Student: What is the target, and where does the binder sit?

Tutor: It is a Roadblock/LAMTOR2 domain-containing protein from a Candidatus Helarchaeota archaeon, possibly just one domain of it. The site is mostly helical, with hydrophobic side chains beside a stretch rich in lysine and arginine.

Student: The target sequence is: MDRKFNTLQQILNHLTEDSGFFGSIISSEEGLVVMNSTLMDPNIEIESLAAKAAAIFNEDGVVTEHPEDITITYPNKKIFIQKISLIEGNGANAFLIVLMPPNMRYFKRKVFKLRKFAAALDKV

The starting design, an 84-residue minibinder, is: SMTPKEKAEAILAQIKELRASGKATLEAAAELYIQLNSVASEAMDALAEEEGLDDDDLEDELYDKYPHIKEADDELNEAIREIN

Predicted complex (target, then binder):
């Protein structure tokens, strides 16, 4: 078992809980789950979210550009999805998917810092 | 009690020491990240009281009003990048 991967898993769980998020998911550009935190909501279907993120960010739409991030606000939760790079200079892309209370303040800073640890996965 | 500015200065010094040690770990960086987020939230709360800005404007103003938070963010990002 890879020690660095297990350390990153523990850090993901810790930072997700400390930030007040319901869960954090890192998925591949193809929509496959790479790593996920402990989830506070057992009804979250992480594979479906990862597939949806890939579909949304790769879909041809009415605009010629692809989104960099998406926020979906439900009555009882907010989902923030951001395209991130796991390999600096190599162009490998992934998605960081974060679930949180719908009215969480200053959440973008918390997500931005969390993604810096996600980038360490490339060095495992 | 310490101000957000003083807390940011202390955290910045700790991050610099972590980097200089050559023995930084992801666990140590994560603990400093948690502390820095708490200080940043406190700083933005103080700015909200003074200026009446919304959350997006507060995030934009954070680095201008609290440059040590910016320095700490930059140093911590580099610490994480240096860890193998």
């Amino acid at each position: 078992m890879d020690r660095k991967f297990n350390t990153l898993q523990q850090i993901l769980n810790h930072l997700t809980e400390d930030s007040g998020f319901f869960g954090s998911i890192i998925s591949s550009e193809e929509g496959l789950v790479v790593m996920n935190s402990t989830l506070m909501d057992p009804n979250i279907e992480i594979e479906s979210l990862a597939a949806k993120a890939a579909a949304i960010f790769n879909e041809d739409g009415v605009v010629t550009e692809h989104p960099e991030d998406i926020t979906i606000t439900y009555p009882n939760k907010k989902i923030f999805i951001q395209k991130i790079s796991l390999i600096e200079g190599n162009g490998a892309n992934a998605f960081l998917i974060v679930l949180m209370p719908p009215n969480m303040r200053y959440f973008k800073r918390k997500v931005f810092k969390l993604r810096k640890f996600a980038a360490a996965l490339d060095k495992v | 009690s310490m101000t957000p500015k003083e807390k940011a200065e202390a955290i910045l010094a700790q991050i610099k020491e972590l980097r200089a040690s050559g023995k930084a770990t992801l666990e140590a960086a994560a603990e400093l990240y948690i502390q820095l987020n708490s200080v940043a939230s406190e700083a933005m709360d103080a700015l909200a009281e003074e200026e009446g800005l919304d959350d997006d404007d507060l995030e934009d103003e954070l680095y201008d009003k609290y440059p040590h938070i910016k320095e700490a963010d930059d140093e911590l990002n580099e610490a994480i990048r240096e860890i193998n």

Tutor: All structures and binding outcomes here are computed predictions, not measurements.

Student: Should I prioritize E31Y+Y63E over the start?

Tutor: No, predicted binding falls sharply. The binder's E31 hydrogen-bonds to the target's H14, while Y31 finds no steady partner. Position 63 goes from grazing the target's R109 to grazing its K116, and the binder docks differently. The start remains the best design so far.

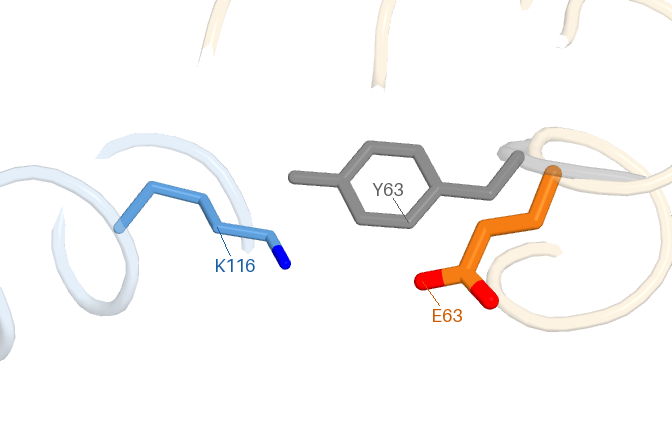
Y63E near the target's K116, with the old binder laid onto the new pose, the old side chain gray, the new one orange and target residues blue. Each close-up shows one of several predicted models, with close polar atoms joined by dashes; the discussion ignores those that don't recur across predictions.

Student: Does L62V+D73Y hold the target more firmly?

Tutor: No, less firmly in the model. In helix 4, D73 forms salt bridges with the target's R109 and K113. Y73 instead rests against the target's F112 and K116 in an altered pose, and V62 loses a faint contact with R109. The new packing may not repay the lost charge pairing.

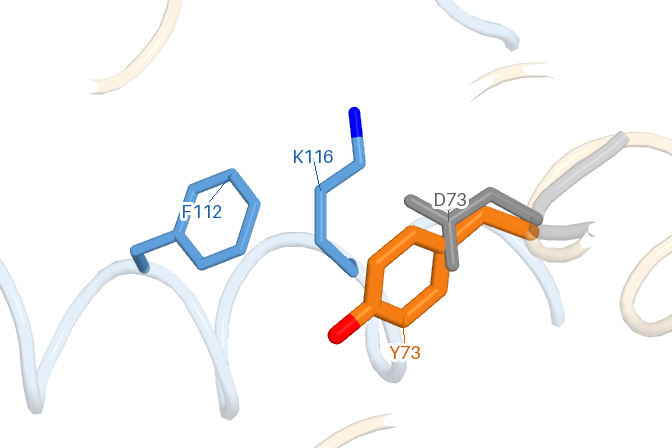
D73Y with the target's F112 and K116, the old binder laid onto the new pose.

Student: Up, down or flat for Y33W+M44V+D45I+N77Y?

Tutor: Predicted far down, with no reliable pose. In helix 2, Y33 lies against the target's L15, K113 and F117 and hydrogen-bonds to its L114 backbone. M44 and D45 engage the target's Y106, and N77 its K116. With so much disturbed, no single replacement can be blamed.

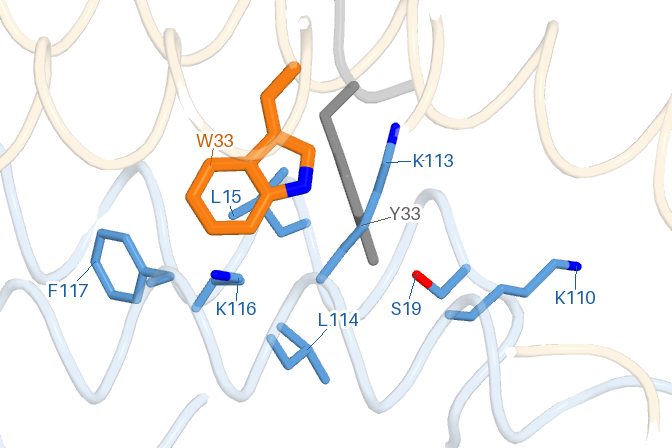
Y33W among target residues including L15, K113, L114 and F117.

Student: What is the expected effect of Y33I+I34F+L58F+A72F?

Tutor: Greatly diminished binding, and the docking is uncertain. Besides losing the Y33 ring, this enlarges I34, which fits against the target's H14, L15 and D18, and L58, which meets its Y106. A72 has no steady contact. Hydrophobic character alone seems insufficient, so shape probably matters.

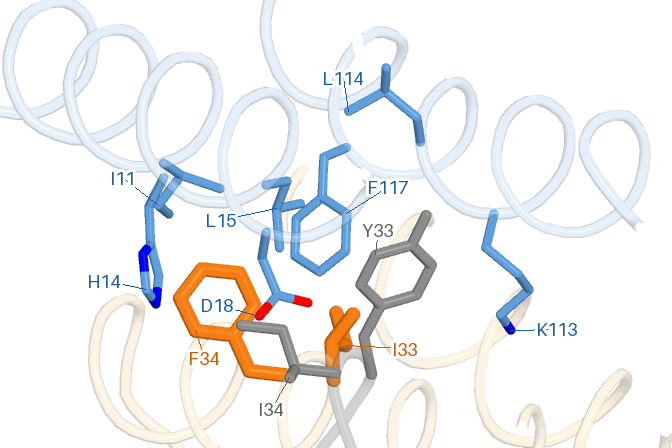
Y33I+I34F near the target's H14, L15, D18 and F117, the variant laid onto the earlier pose.

Student: I need a binder at least as good as the best design so far. Does Y33D+A40E clear that bar?

Tutor: No, it is predicted to fall far short. D33 forms a salt bridge with the target's K113 and still touches F117, while E40 turns packing against the target's R109 into salt bridges with R109 and K113. But position 33 loses L15 and L114, and the binder's E27, E31 and S41 lose contacts too. Added charge pairs apparently cannot make up for that.

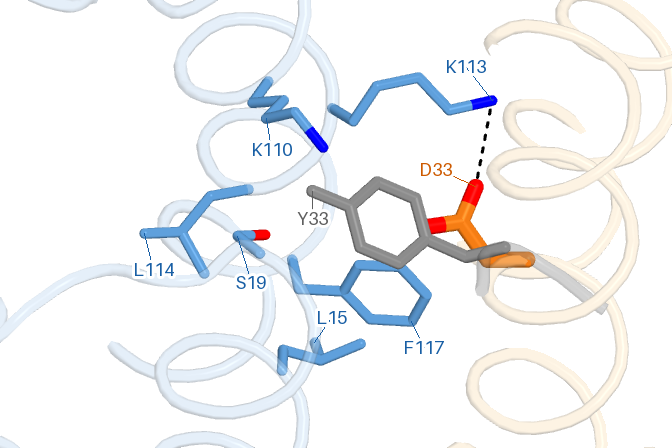
Y33D among target residues including L15, K113 and F117.

Student: Is L36I+E59S a poorer binder?

Tutor: No, it is predicted to be about equivalent, and the start is retained. Position 36 grazes the target's R109 either way, and S59 gives up only faint contacts with target residues Y106 to R109. The binder's D56 picks up the target's F107 as D55 leaves Y106, so this margin looks tolerant.

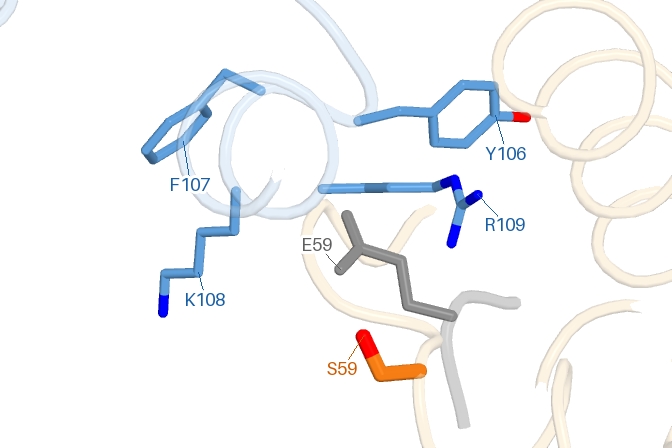
E59S beside the target's Y106, F107, K108 and R109.

Student: Should I prioritize A30N+E31D+N77M+N84D?

Tutor: No, modelled binding drops steeply and the pose changes. Small A30 nestles against the target's I11 and F117, whereas the larger, polar N30 only skims the surface. The shorter D31 loses the bond to the target's H14. M77 moves from the target's K116 to A120, and position 84 still just brushes its K4.

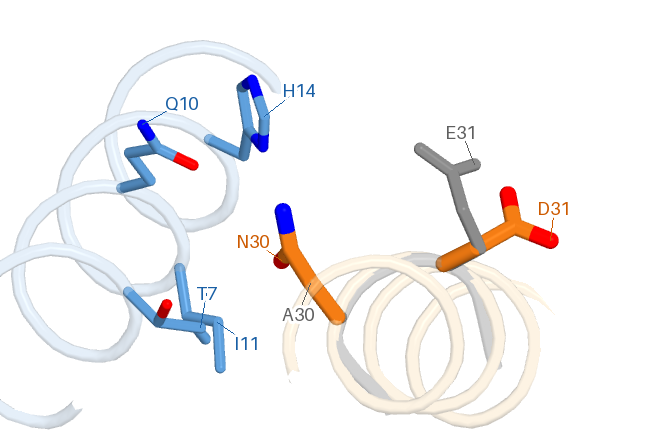
A30N+E31D near the target's T7, Q10, I11 and H14, the old binder laid onto the new pose.

Student: Does L26R+I34F+N37S+E59D give a firmer hold?

Tutor: No, the predicted hold is much weaker, with no trustworthy pose. L26 sits against the target's L8, F117 and A120, a hydrophobic patch that probably suits arginine poorly. The replacements also disturb the packing of I34 and the hydrogen bond from N37 to the target's R109, so the cause is unresolved.

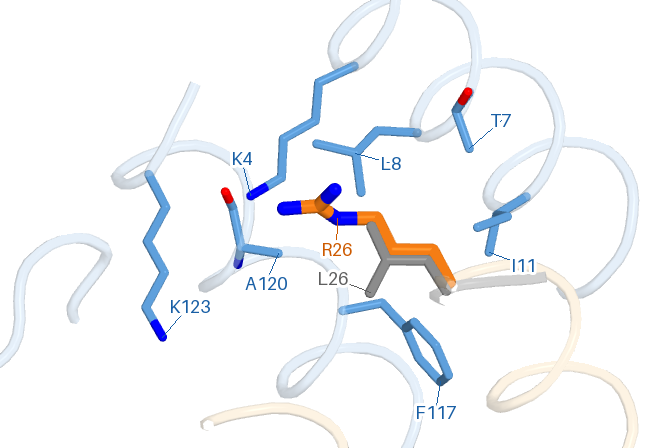
L26R near the target's L8, F117 and A120, the variant laid onto the earlier pose.

Student: Up, down or flat for I34D+S41D?

Tutor: Down, by prediction. D34 hydrogen-bonds to the target's H14, but gives up isoleucine's packing and brings a negative charge close to the target's D18, which probably repels it. D41 loses the target's Y106, and the binder's E27, A30 and E31 also shed contacts.

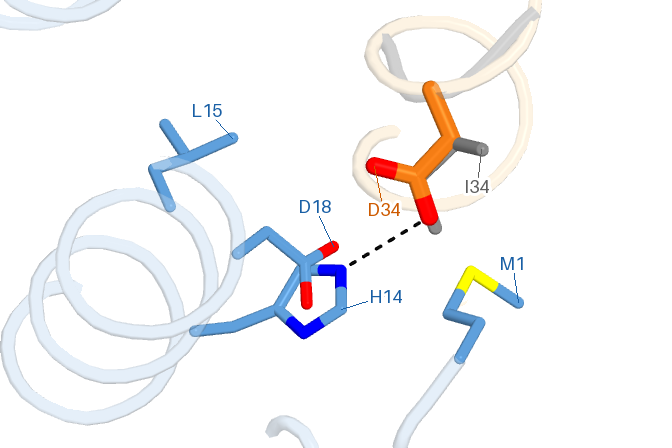
I34D with the target's H14, L15 and D18, the old binder laid onto the new pose.

Student: What should I expect from Y33M+D55F?

Tutor: Binding is expected to diminish, in a different pose. M33 keeps only the target's F117. In helix 3, D55 packs against the target's R105 and Y106 and forms a salt bridge with R105. Uncharged F55 cannot make that bridge and merely brushes Y106 and R109.

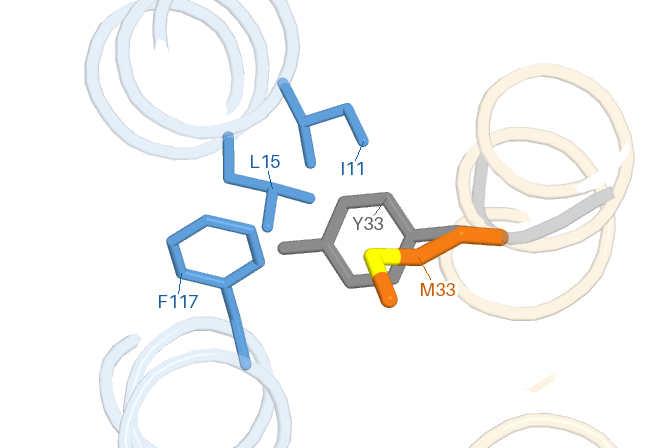
Y33M with the target's I11, L15 and F117, the old binder laid onto the new pose.

Student: Does E31Y+D45M at least match the best design so far?

Tutor: No, the prediction falls short. E31 and D45 hydrogen-bond to the target's H14 and Y106, respectively. Neither replacement makes a steady contact, and the binder shifts, suggesting that those bonds help position helix 2.

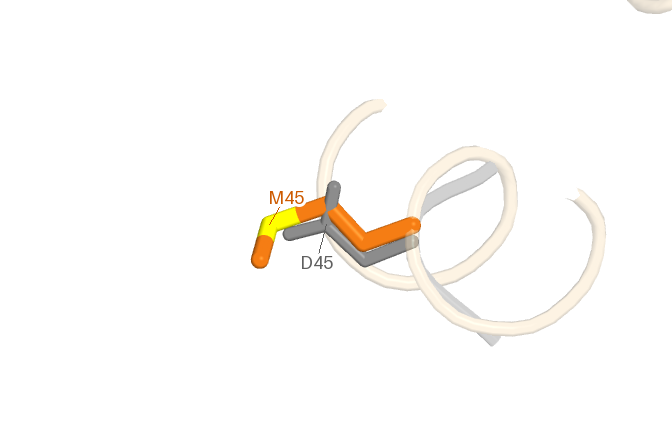
D45M, the old binder laid onto the new pose, with no target residue close enough to draw.

Student: Is I34D+E59D+L62I+Y66S a poorer binder?

Tutor: Yes, far poorer in the model, with no dependable docking. The binder's E59, L62 and Y66 have little or no target contact, so I34D is the natural suspect, again replacing a packed side chain near the target's D18 with an acid. It is not isolated, though.

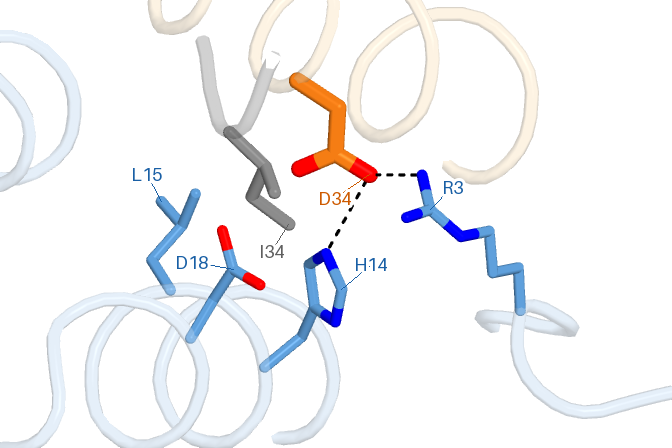
I34D near the target's H14, L15 and D18.

Student: Should I prioritize A29V+Y33F?

Tutor: No, predicted binding falls. A29 touches the target's F117, but the larger V29 loses it as the pose changes. F33 keeps F117, yet lacks the hydroxyl for the bond to the target's L114 backbone and leaves L15 and K113. Even conservative replacements may upset this fit.

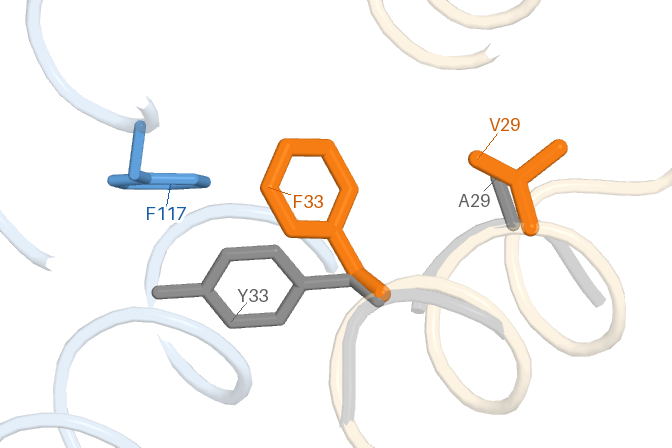
A29V+Y33F with the target's F117, the old binder laid onto the new pose.

Student: Does E17A+N37D bind more firmly?

Tutor: Yes, more firmly by prediction, making it the best design so far. N37 hydrogen-bonds to the target's R109, whereas D37, similar in size but charged, forms salt bridges with R109 and K110. The binder's D45 also gains a salt bridge to the target's R105, and E59 settles against Y106 and K108. Position 17 in helix 1 has no steady target contact, so N37D is the likelier cause, though unproven. Both replacements carry forward.

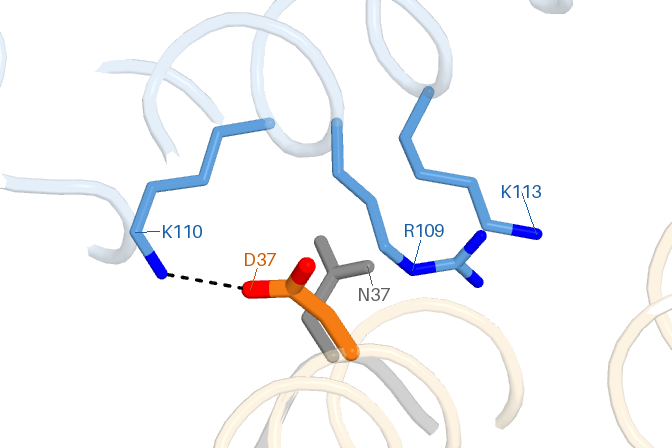
N37D with the target's R109, K110 and K113.

Student: From that design, is I34D+A40F up, down or flat?

Tutor: Far down in the prediction, with no credible pose. The acid again replaces I34 near the target's D18, while a bulky ring replaces the alanine against the target's R109. Repulsion and crowding are both plausible.

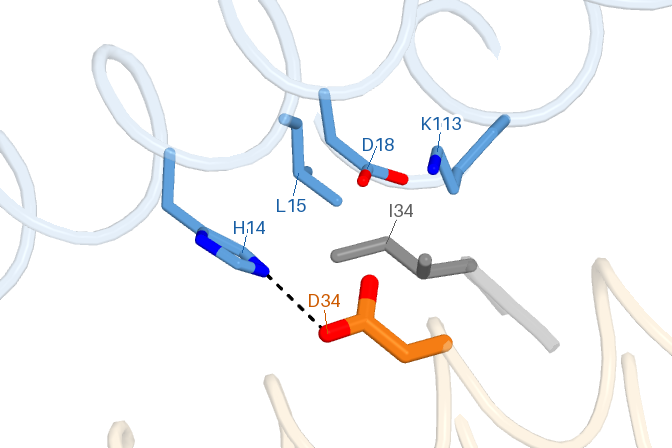
I34D near the target's H14, L15, D18 and K113.

Student: What is the expected effect of Y33I+N84Q?

Tutor: Diminished binding is expected. I33 loses the ring's packing against the target's K113 and F117 and just grazes L15. At the binder's tail, Q84 trades a hydrogen bond to the target's K4 for bonds to the backbone of A120 and D122. The binder's L26 and A29 also leave F117, a loss the new contacts apparently cannot offset.

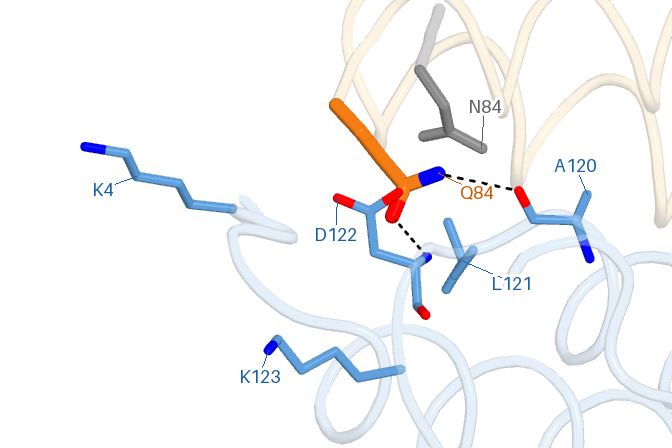
N84Q with the target's K4, A120, L121, D122 and K123.

Student: Does S41T+E51Q+K65E+D73E clear the bar of the best design so far?

Tutor: Yes, it is predicted to surpass it, and all four carry forward. T41 stays against the target's Y106, and E73 keeps the salt bridge to its R109 while leaving F112. Positions 51 and 65 have no steady target contact. The binder's E27, M44 and L58 gain contacts with the target's T7, R109 and Y106, respectively, while D37, A40 and D56 lose some. These mixed changes do not clearly explain the gain.

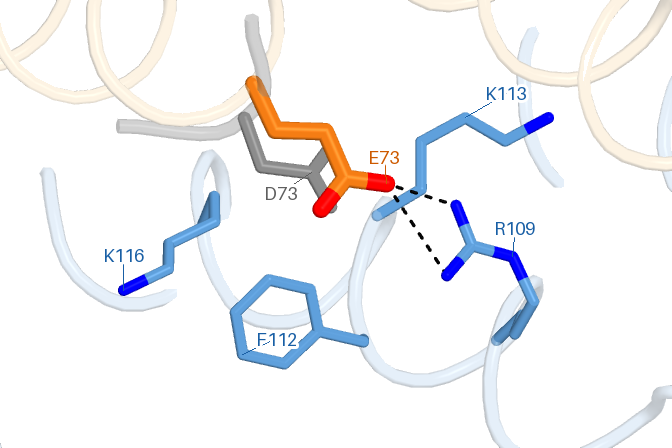
D73E with the target's R109, F112, K113 and K116.

Student: Which design is best overall?

Tutor: The one carrying E17A+N37D+S41T+E51Q+K65E+D73E, predicted to bind far better than the start, with a confidently modelled interface. Its sequence is: SMTPKEKAEAILAQIKALRASGKATLEAAAELYIQLDSVATEAMDALAEEQGLDDDDLEDELYDEYPHIKEAEDELNEAIREIN

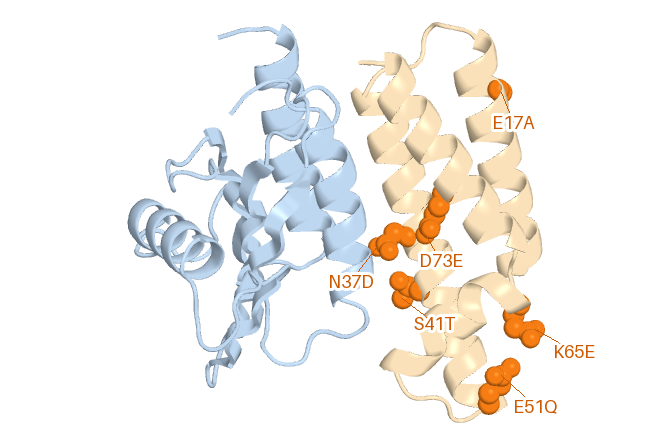
The final complex, with the target pale blue, the binder pale orange and side chains that differ from the start as orange spheres.

Student: So what does this target want from a binder?

Tutor: The predictions favor close packing by helix 2, supported by acids facing the target's basic residues. On the binder, that means hydrophobic L26, small A29 and A30, and aromatic Y33 around the target's F117, with I34 against its H14, L15 and D18, and E31 hydrogen-bonding to H14.

They favor acids at binder position 37 for the target's K110 and K113, at 73 for R109, and at 45 and 55 for R105. The binder's T41, M44 and L58 pack around the target's Y106.

They disfavor replacing the binder's Y33, putting an acid or a bulky ring at 34, and trading polar partners at 31, 45, 55 or 73 for large uncharged side chains. Every replacement comes in combination, so these preferences are inferences, but added charge looks most useful where it leaves the packing intact.